The starting design is a 92-residue minibinder against a DUF1540 domain-containing protein from Actinomycetes.

Target sequence: MQLPVISECAAESCAYNNDHTCHAVAITVGDLSDPVCETFMSADMEGGEPSVTGRVGACKMADCRHNTGLECHAPSITVGYERESVDCLTYAQA

Starting design: MLRVSDRIAAVVIPRANGNRLIIYDKERKTSVVVPLDFDPQMLDVLDNKTAQVVGFDKERGLRLLRRDIDTGETMIIVVPPDGSQIRVIFQN

The binder lays its strands against the target's loops. Binder Asp44 hydrogen-bonds to target Thr28, close to the like-charged Glu38, and binder Val45 makes a backbone hydrogen bond to target Lys60. Binder Arg66 reaches target Gly57, Leu70 and Glu71. Nonpolar binder side chains cover target Val25, Ala26 and Leu70, and another group meets the target's Met1 and Leu3.

All structures and effects here come from comparing computed models, and none is measured. Every change is made in the binder and judged against the reference, the best design so far.

## Design 1: Q41D

Consider Q41D, which is predicted to leave binding about the same. Binder Gln41 only grazes target Glu49, and the shorter, acidic aspartate keeps no lasting contact, so there is probably little to lose. The starting design remains the reference.

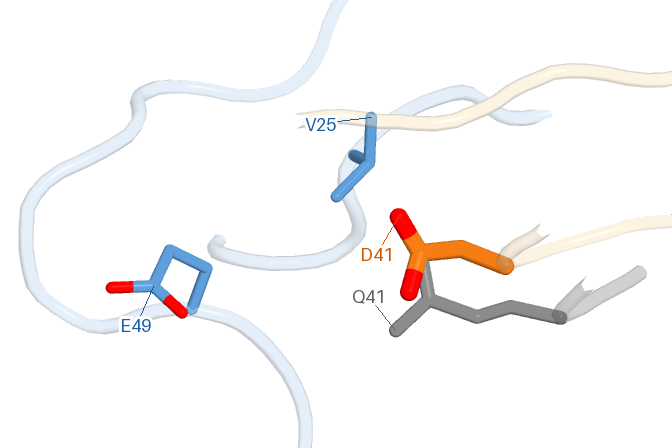
Q41D near target Val25 and Glu49, with the old side chain gray, the new one orange and target residues blue. Throughout, dashed lines are the polar contacts of just the one model drawn; some don't hold up in repeat predictions, and the text doesn't count them.

## Design 2: T50I

The predicted effect of T50I on binding is strongly negative. Binder Thr50 rests against target Leu70. Isoleucine might seem a natural partner for leucine, yet the binder can no longer be placed reliably. The extra bulk or the lost hydroxyl may be responsible. The change is dropped.

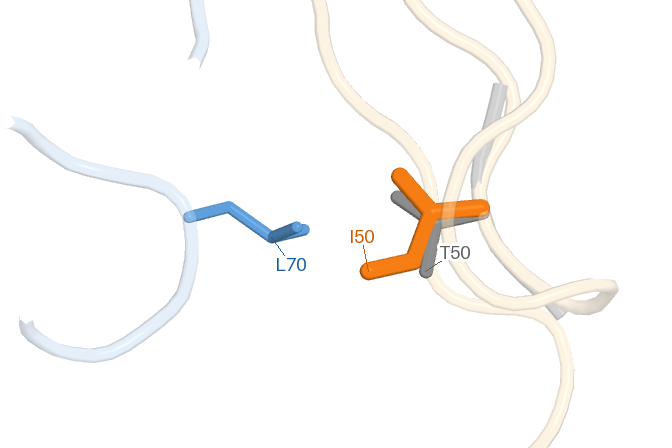
T50I overlaid on the reference pose, beside target Leu70.

## Design 3: L46M

Given L46M, predicted binding drops sharply. Binder Leu46 sits against target Ala58 and Leu70, and with methionine the binding position becomes uncertain. Both are nonpolar, which suggests that leucine's compact, branched shape matters here. Leu46 stays.

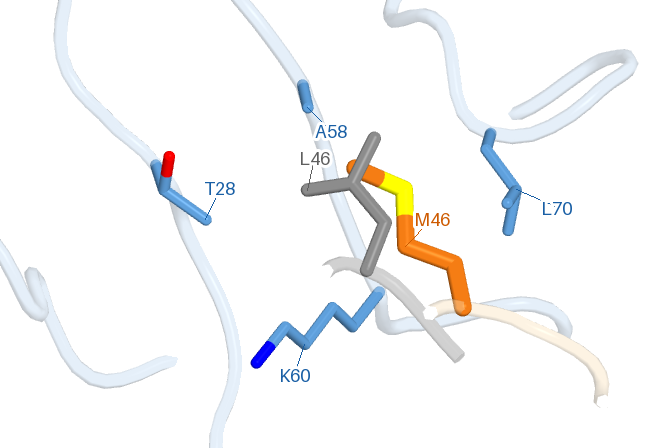
L46M among target Thr28, Ala58, Lys60 and Leu70.

## Design 4: D47W and V88Y

Consider D47W with V88Y, which greatly worsens predicted binding. In the reference, binder Asp47 brushes target Leu70 and binder Val88 leans on target Met1. With two large aromatics, no dependable complex emerges. Crowding is plausible, but could arise at either site. Neither change is kept.

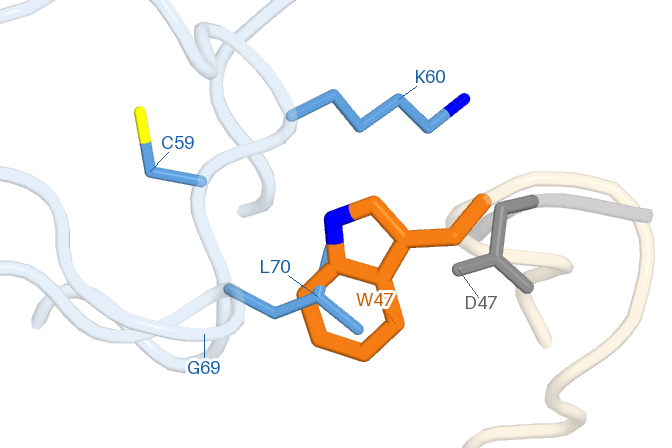
D47W overlaid on the reference pose, near target Cys59, Lys60, Gly69 and Leu70.

## Design 5: R66N and I77L

The effect of R66N with I77L on modelled binding is strongly negative. Binder Arg66 hydrogen-bonds to the backbone of target Gly57, lies along Leu70 and forms a salt bridge with Glu71. Asparagine lacks both its reach and its charge. Leucine also reshapes binder position 77, where isoleucine meets target Met1 and Leu3. The binder's placement becomes doubtful, and the pair is dropped without the two effects being separated.

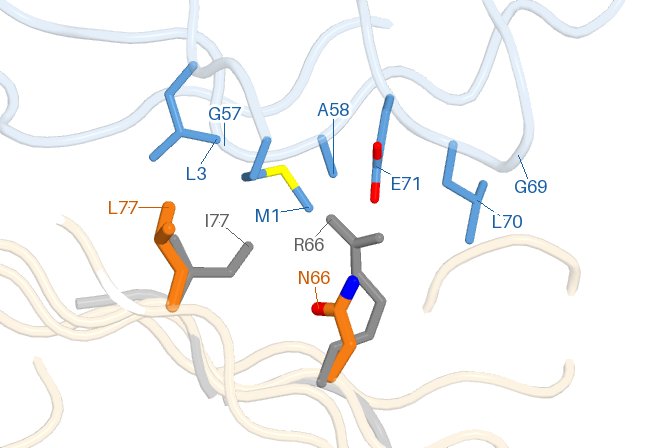
R66N and I77L overlaid on the reference pose, with target Met1, Leu3, Gly57, Leu70 and Glu71.

## Design 6: R66L

With R66L alone, predicted binding falls steeply, and no reliable arrangement is found. Leucine could in principle keep a nonpolar contact with target Leu70, but it cannot replace the hydrogen bond or salt bridge. Arginine's polar tip appears important, and the reference keeps it.

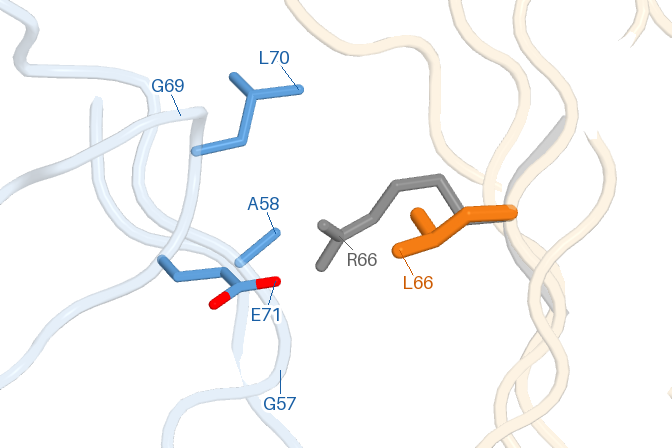
R66L overlaid on the reference pose, near target Gly57, Leu70 and Glu71.

## Design 7: R66M

Consider R66M, which is predicted to worsen binding greatly. Methionine resembles arginine's long, flexible stem without the charged end, and the binder again has no clear placement. Length alone seems insufficient, and the change is dropped.

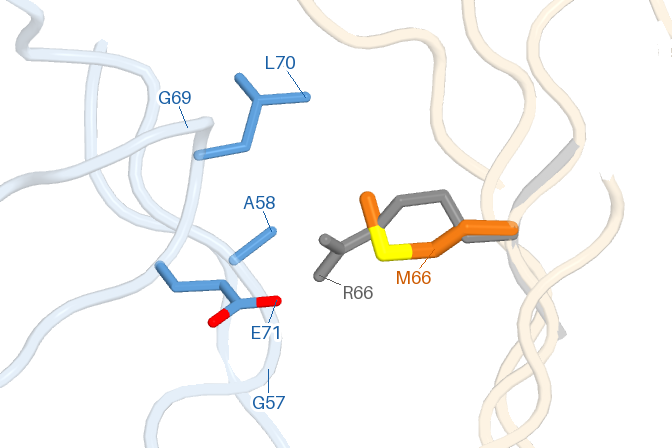
R66M overlaid on the reference pose, near target Gly57, Leu70 and Glu71.

## Design 8: V79Y

The predicted effect of V79Y on binding is negative. Binder Val79 only skims target Leu3 and Arg55. Tyrosine presses against both and hydrogen-bonds to the Leu3 backbone, while binder Gln52 gains a hydrogen bond to the backbone of target Gly57. These added contacts do not explain the decline. Val79 stays.

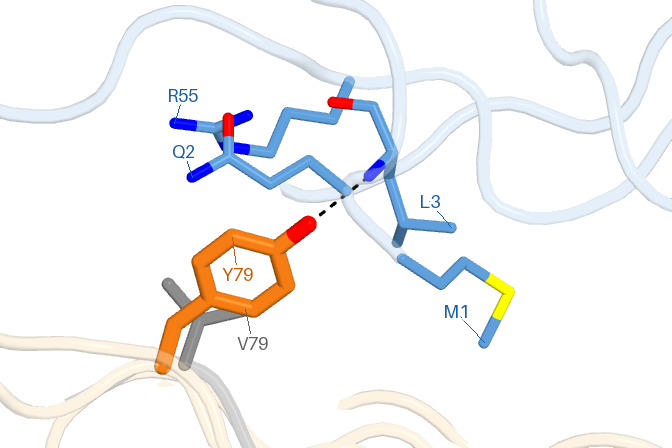
V79Y beside target Met1, Gln2, Leu3 and Arg55.

## Design 9: L46E and F56S

Given L46E and F56S, expected binding drops sharply, with no trustworthy model of the complex. Glutamate puts a charge where binder Leu46 meets the nonpolar target Ala58 and Leu70. Serine removes the binder ring that covers target Val25, Glu49 and Val52. Either could account for the loss, and neither is kept.

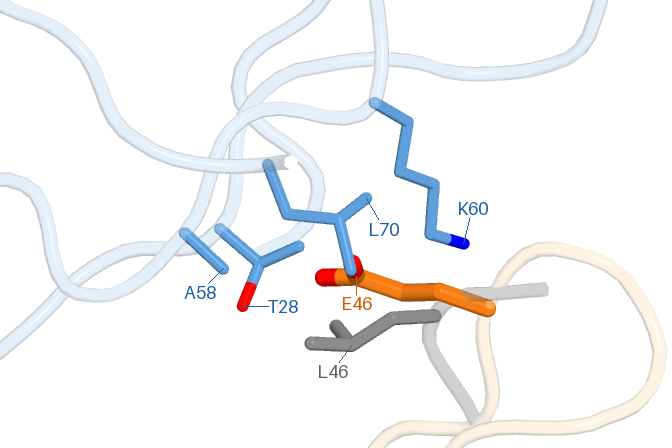
L46E overlaid on the reference pose, among target Thr28, Ala58, Lys60 and Leu70.

## Design 10: K58F and R66D

Consider K58F with R66D, which makes predicted binding far worse and leaves the binder's position unresolved. Binder Lys58 has only a glancing contact with target Glu49, whereas aspartate at binder position 66 reverses the charge facing target Glu71. Earlier results make R66D the likelier cause, though K58F may contribute. Both are dropped.

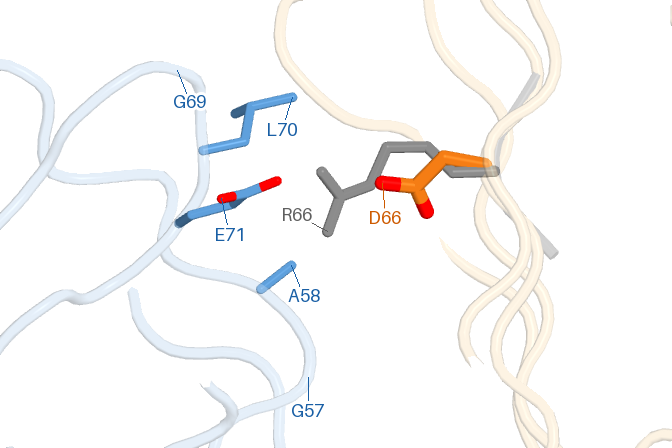
R66D overlaid on the reference pose, near target Gly57, Leu70 and Glu71.

## Design 11: V12I

The effect of V12I on computed binding is roughly neutral. Position 12 is in the binder's first strand, and neither valine nor the slightly larger isoleucine consistently reaches the target. The reference is unchanged.

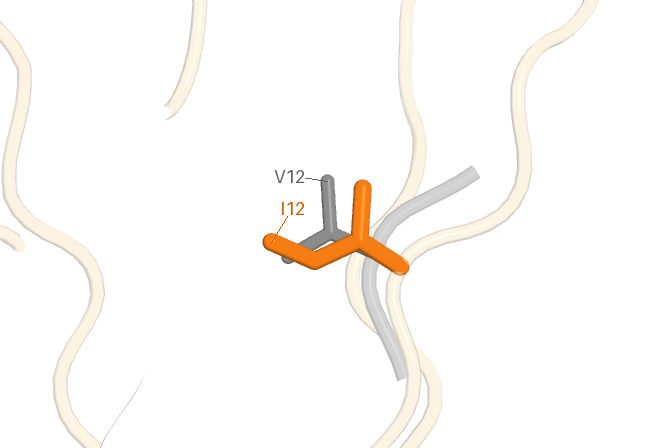
V12I, with no target residue close enough to draw.

## Design 12: R66F and D68N

With R66F and D68N, predicted binding drops. Phenylalanine lies against target Glu71 but loses arginine's salt bridge and its contacts with Gly57 and Leu70. Binder position 68 makes no regular target contact either way.

The neighbouring strand also changes partners. Binder Asp44 trades its hydrogen bond to target Thr28 for a salt bridge with Lys60, and binder Asp47 settles against target Leu70. Binder Val45 loses its bond to target Lys60, and binder Met42 leaves target Thr39. The new contacts apparently fail to compensate, and the pair is dropped.

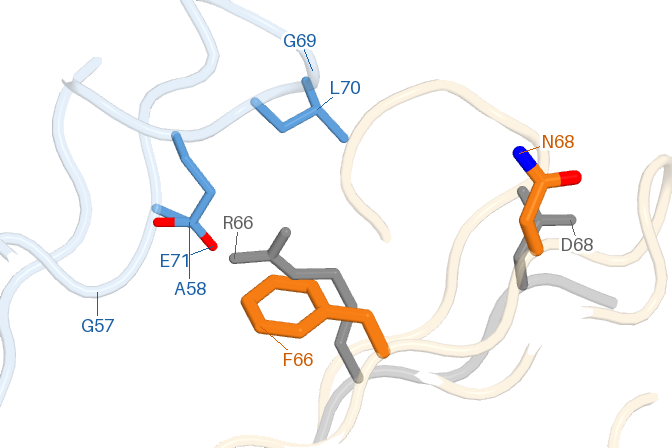
R66F and D68N, with target Gly57, Leu70 and Glu71.

## Design 13: F56Y and I86V

Consider F56Y with I86V, which leaves predicted binding much as it is. Tyrosine keeps the ring's contacts with target Val25, Glu49 and Val52. Binder Ile86, in a loop, lightly touches target Met1, Leu3 and Arg55, while valine grazes only Met1. The substantial contacts survive, and the starting design remains the reference.

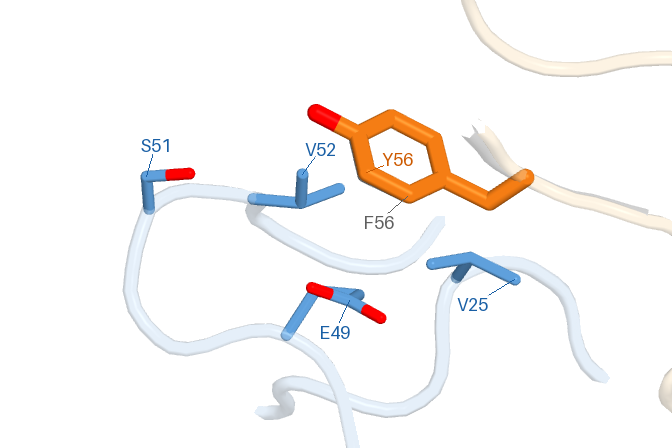
F56Y beside target Val25, Glu49, Ser51 and Val52.

## Design 14: L62M

The predicted effect of L62M on binding is positive. Like leucine, methionine sits against target Val25, while binder Met42 shifts from target Thr39 to Ala26. The more flexible side chain may let this nonpolar patch fit more closely. This design becomes the reference.

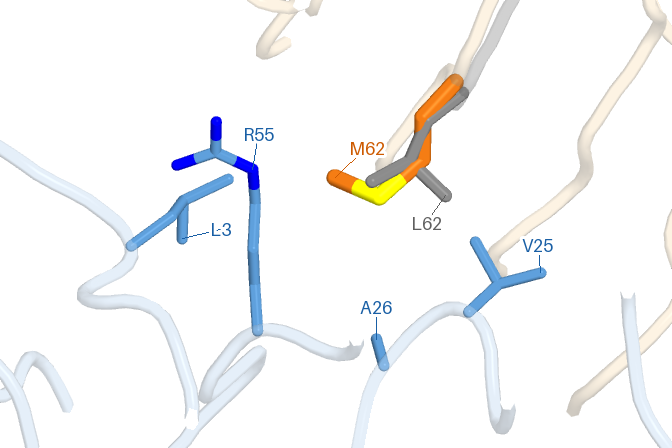
L62M among target Leu3, Val25, Ala26 and Arg55.

## Design 15: Q41L and M42F

Given Q41L and M42F, predicted binding rises. Binder Gln41 only brushes target Val25 and Glu49, whereas leucine makes firm contact with Val25. At binder position 42, methionine's contact with target Ala26 gives way to a ring against Tyr16, Ala24 and Thr39. Binder Ile86 also gains contact with target Gln2. Wider nonpolar coverage is a plausible reason, though neither change can be credited alone. Both join L62M in the reference.

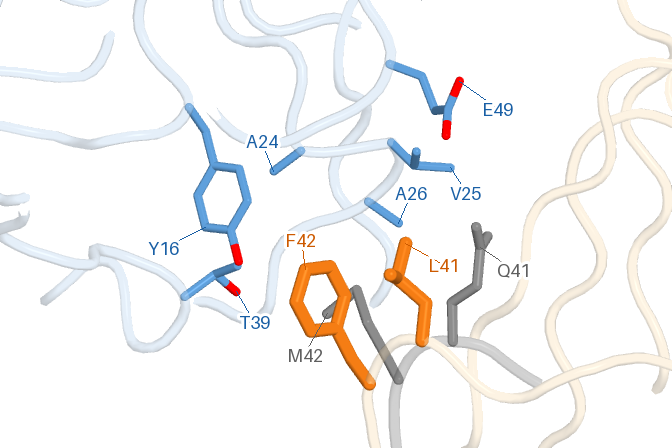
Q41L and M42F with target Tyr16, Ala24, Val25, Ala26, Thr39 and Glu49.

## Design 16: F56Y

Consider F56Y by itself, which is expected to leave binding about level. The ring still covers target Val25, Glu49 and Val52, so the hydroxyl seems to add little. Binder Asp44 nestles against target Thr28, and binder Ile86 loses target Gln2. The reference keeps Phe56.

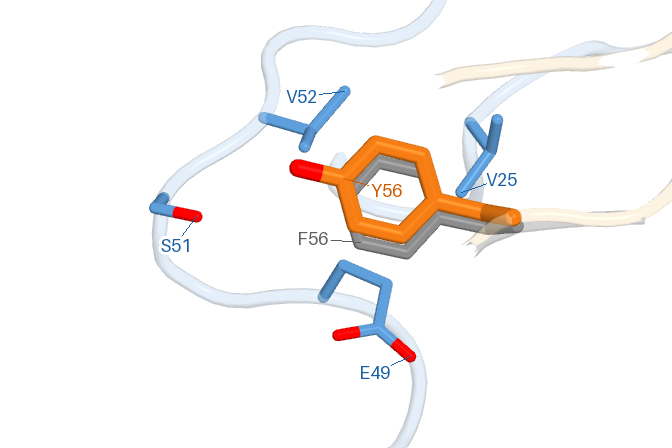
F56Y beside target Val25, Glu49, Ser51 and Val52.

## Design 17: M1Q and I13V

The effect of M1Q with I13V on predicted binding is positive. Neither the binder's first residue nor position 13 in its first strand holds a target contact before or after, so contacts do not explain the gain. Both changes are kept.

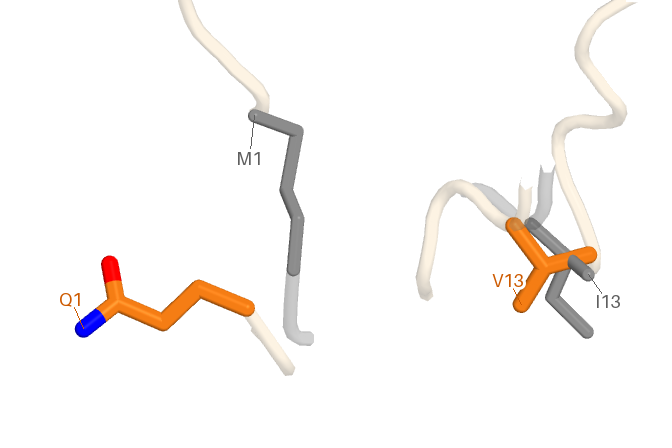
M1Q and I13V, with no target residue close enough to draw.

## The final design

The best design carries M1Q, I13V, Q41L, M42F and L62M. It is predicted to bind far better than the starting design, and its interface is modelled with confidence.

Final sequence: QLRVSDRIAAVVVPRANGNRLIIYDKERKTSVVVPLDFDPLFLDVLDNKTAQVVGFDKERGMRLLRRDIDTGETMIIVVPPDGSQIRVIFQN

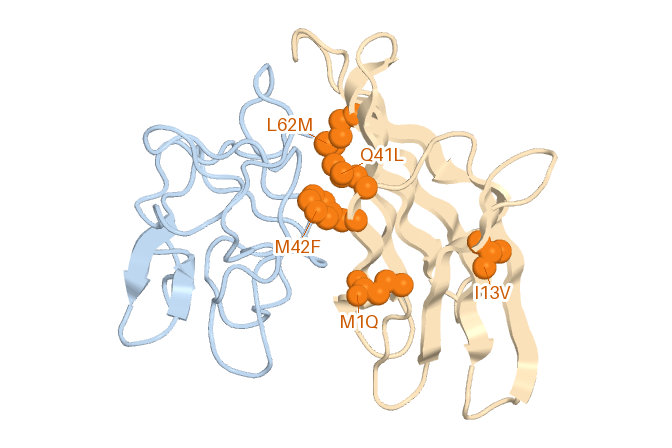
The final complex, with the target pale blue, the binder pale orange and the changed side chains as orange spheres.

## What this target wants

The predictions favor arginine at binder position 66, where one side chain engages target Gly57, Leu70 and Glu71. Every design replacing it fares worse. Nearby, they favor keeping binder Leu46 and Thr50, since even the modest changes L46M and T50I are very costly.

Around target Val25, they favor nonpolar coverage: methionine at binder position 62, a phenylalanine or tyrosine ring at 56, and Leu41 paired with Phe42, which extends the interface to target Tyr16 and Ala24.

The best model also retains the hydrogen bonds from binder Asp44 and Val45 to target Thr28 and Lys60. Binder Val54 and Leu64 cover target Ala26 and Gly57, and binder Ile77 and Val88 meet the target's N-terminus. None of these is tested alone.

The predictions argue against tyrosine at binder position 79 despite its extra contacts, against large aromatics at 47 and 88 together, and against making 46 and 56 both polar.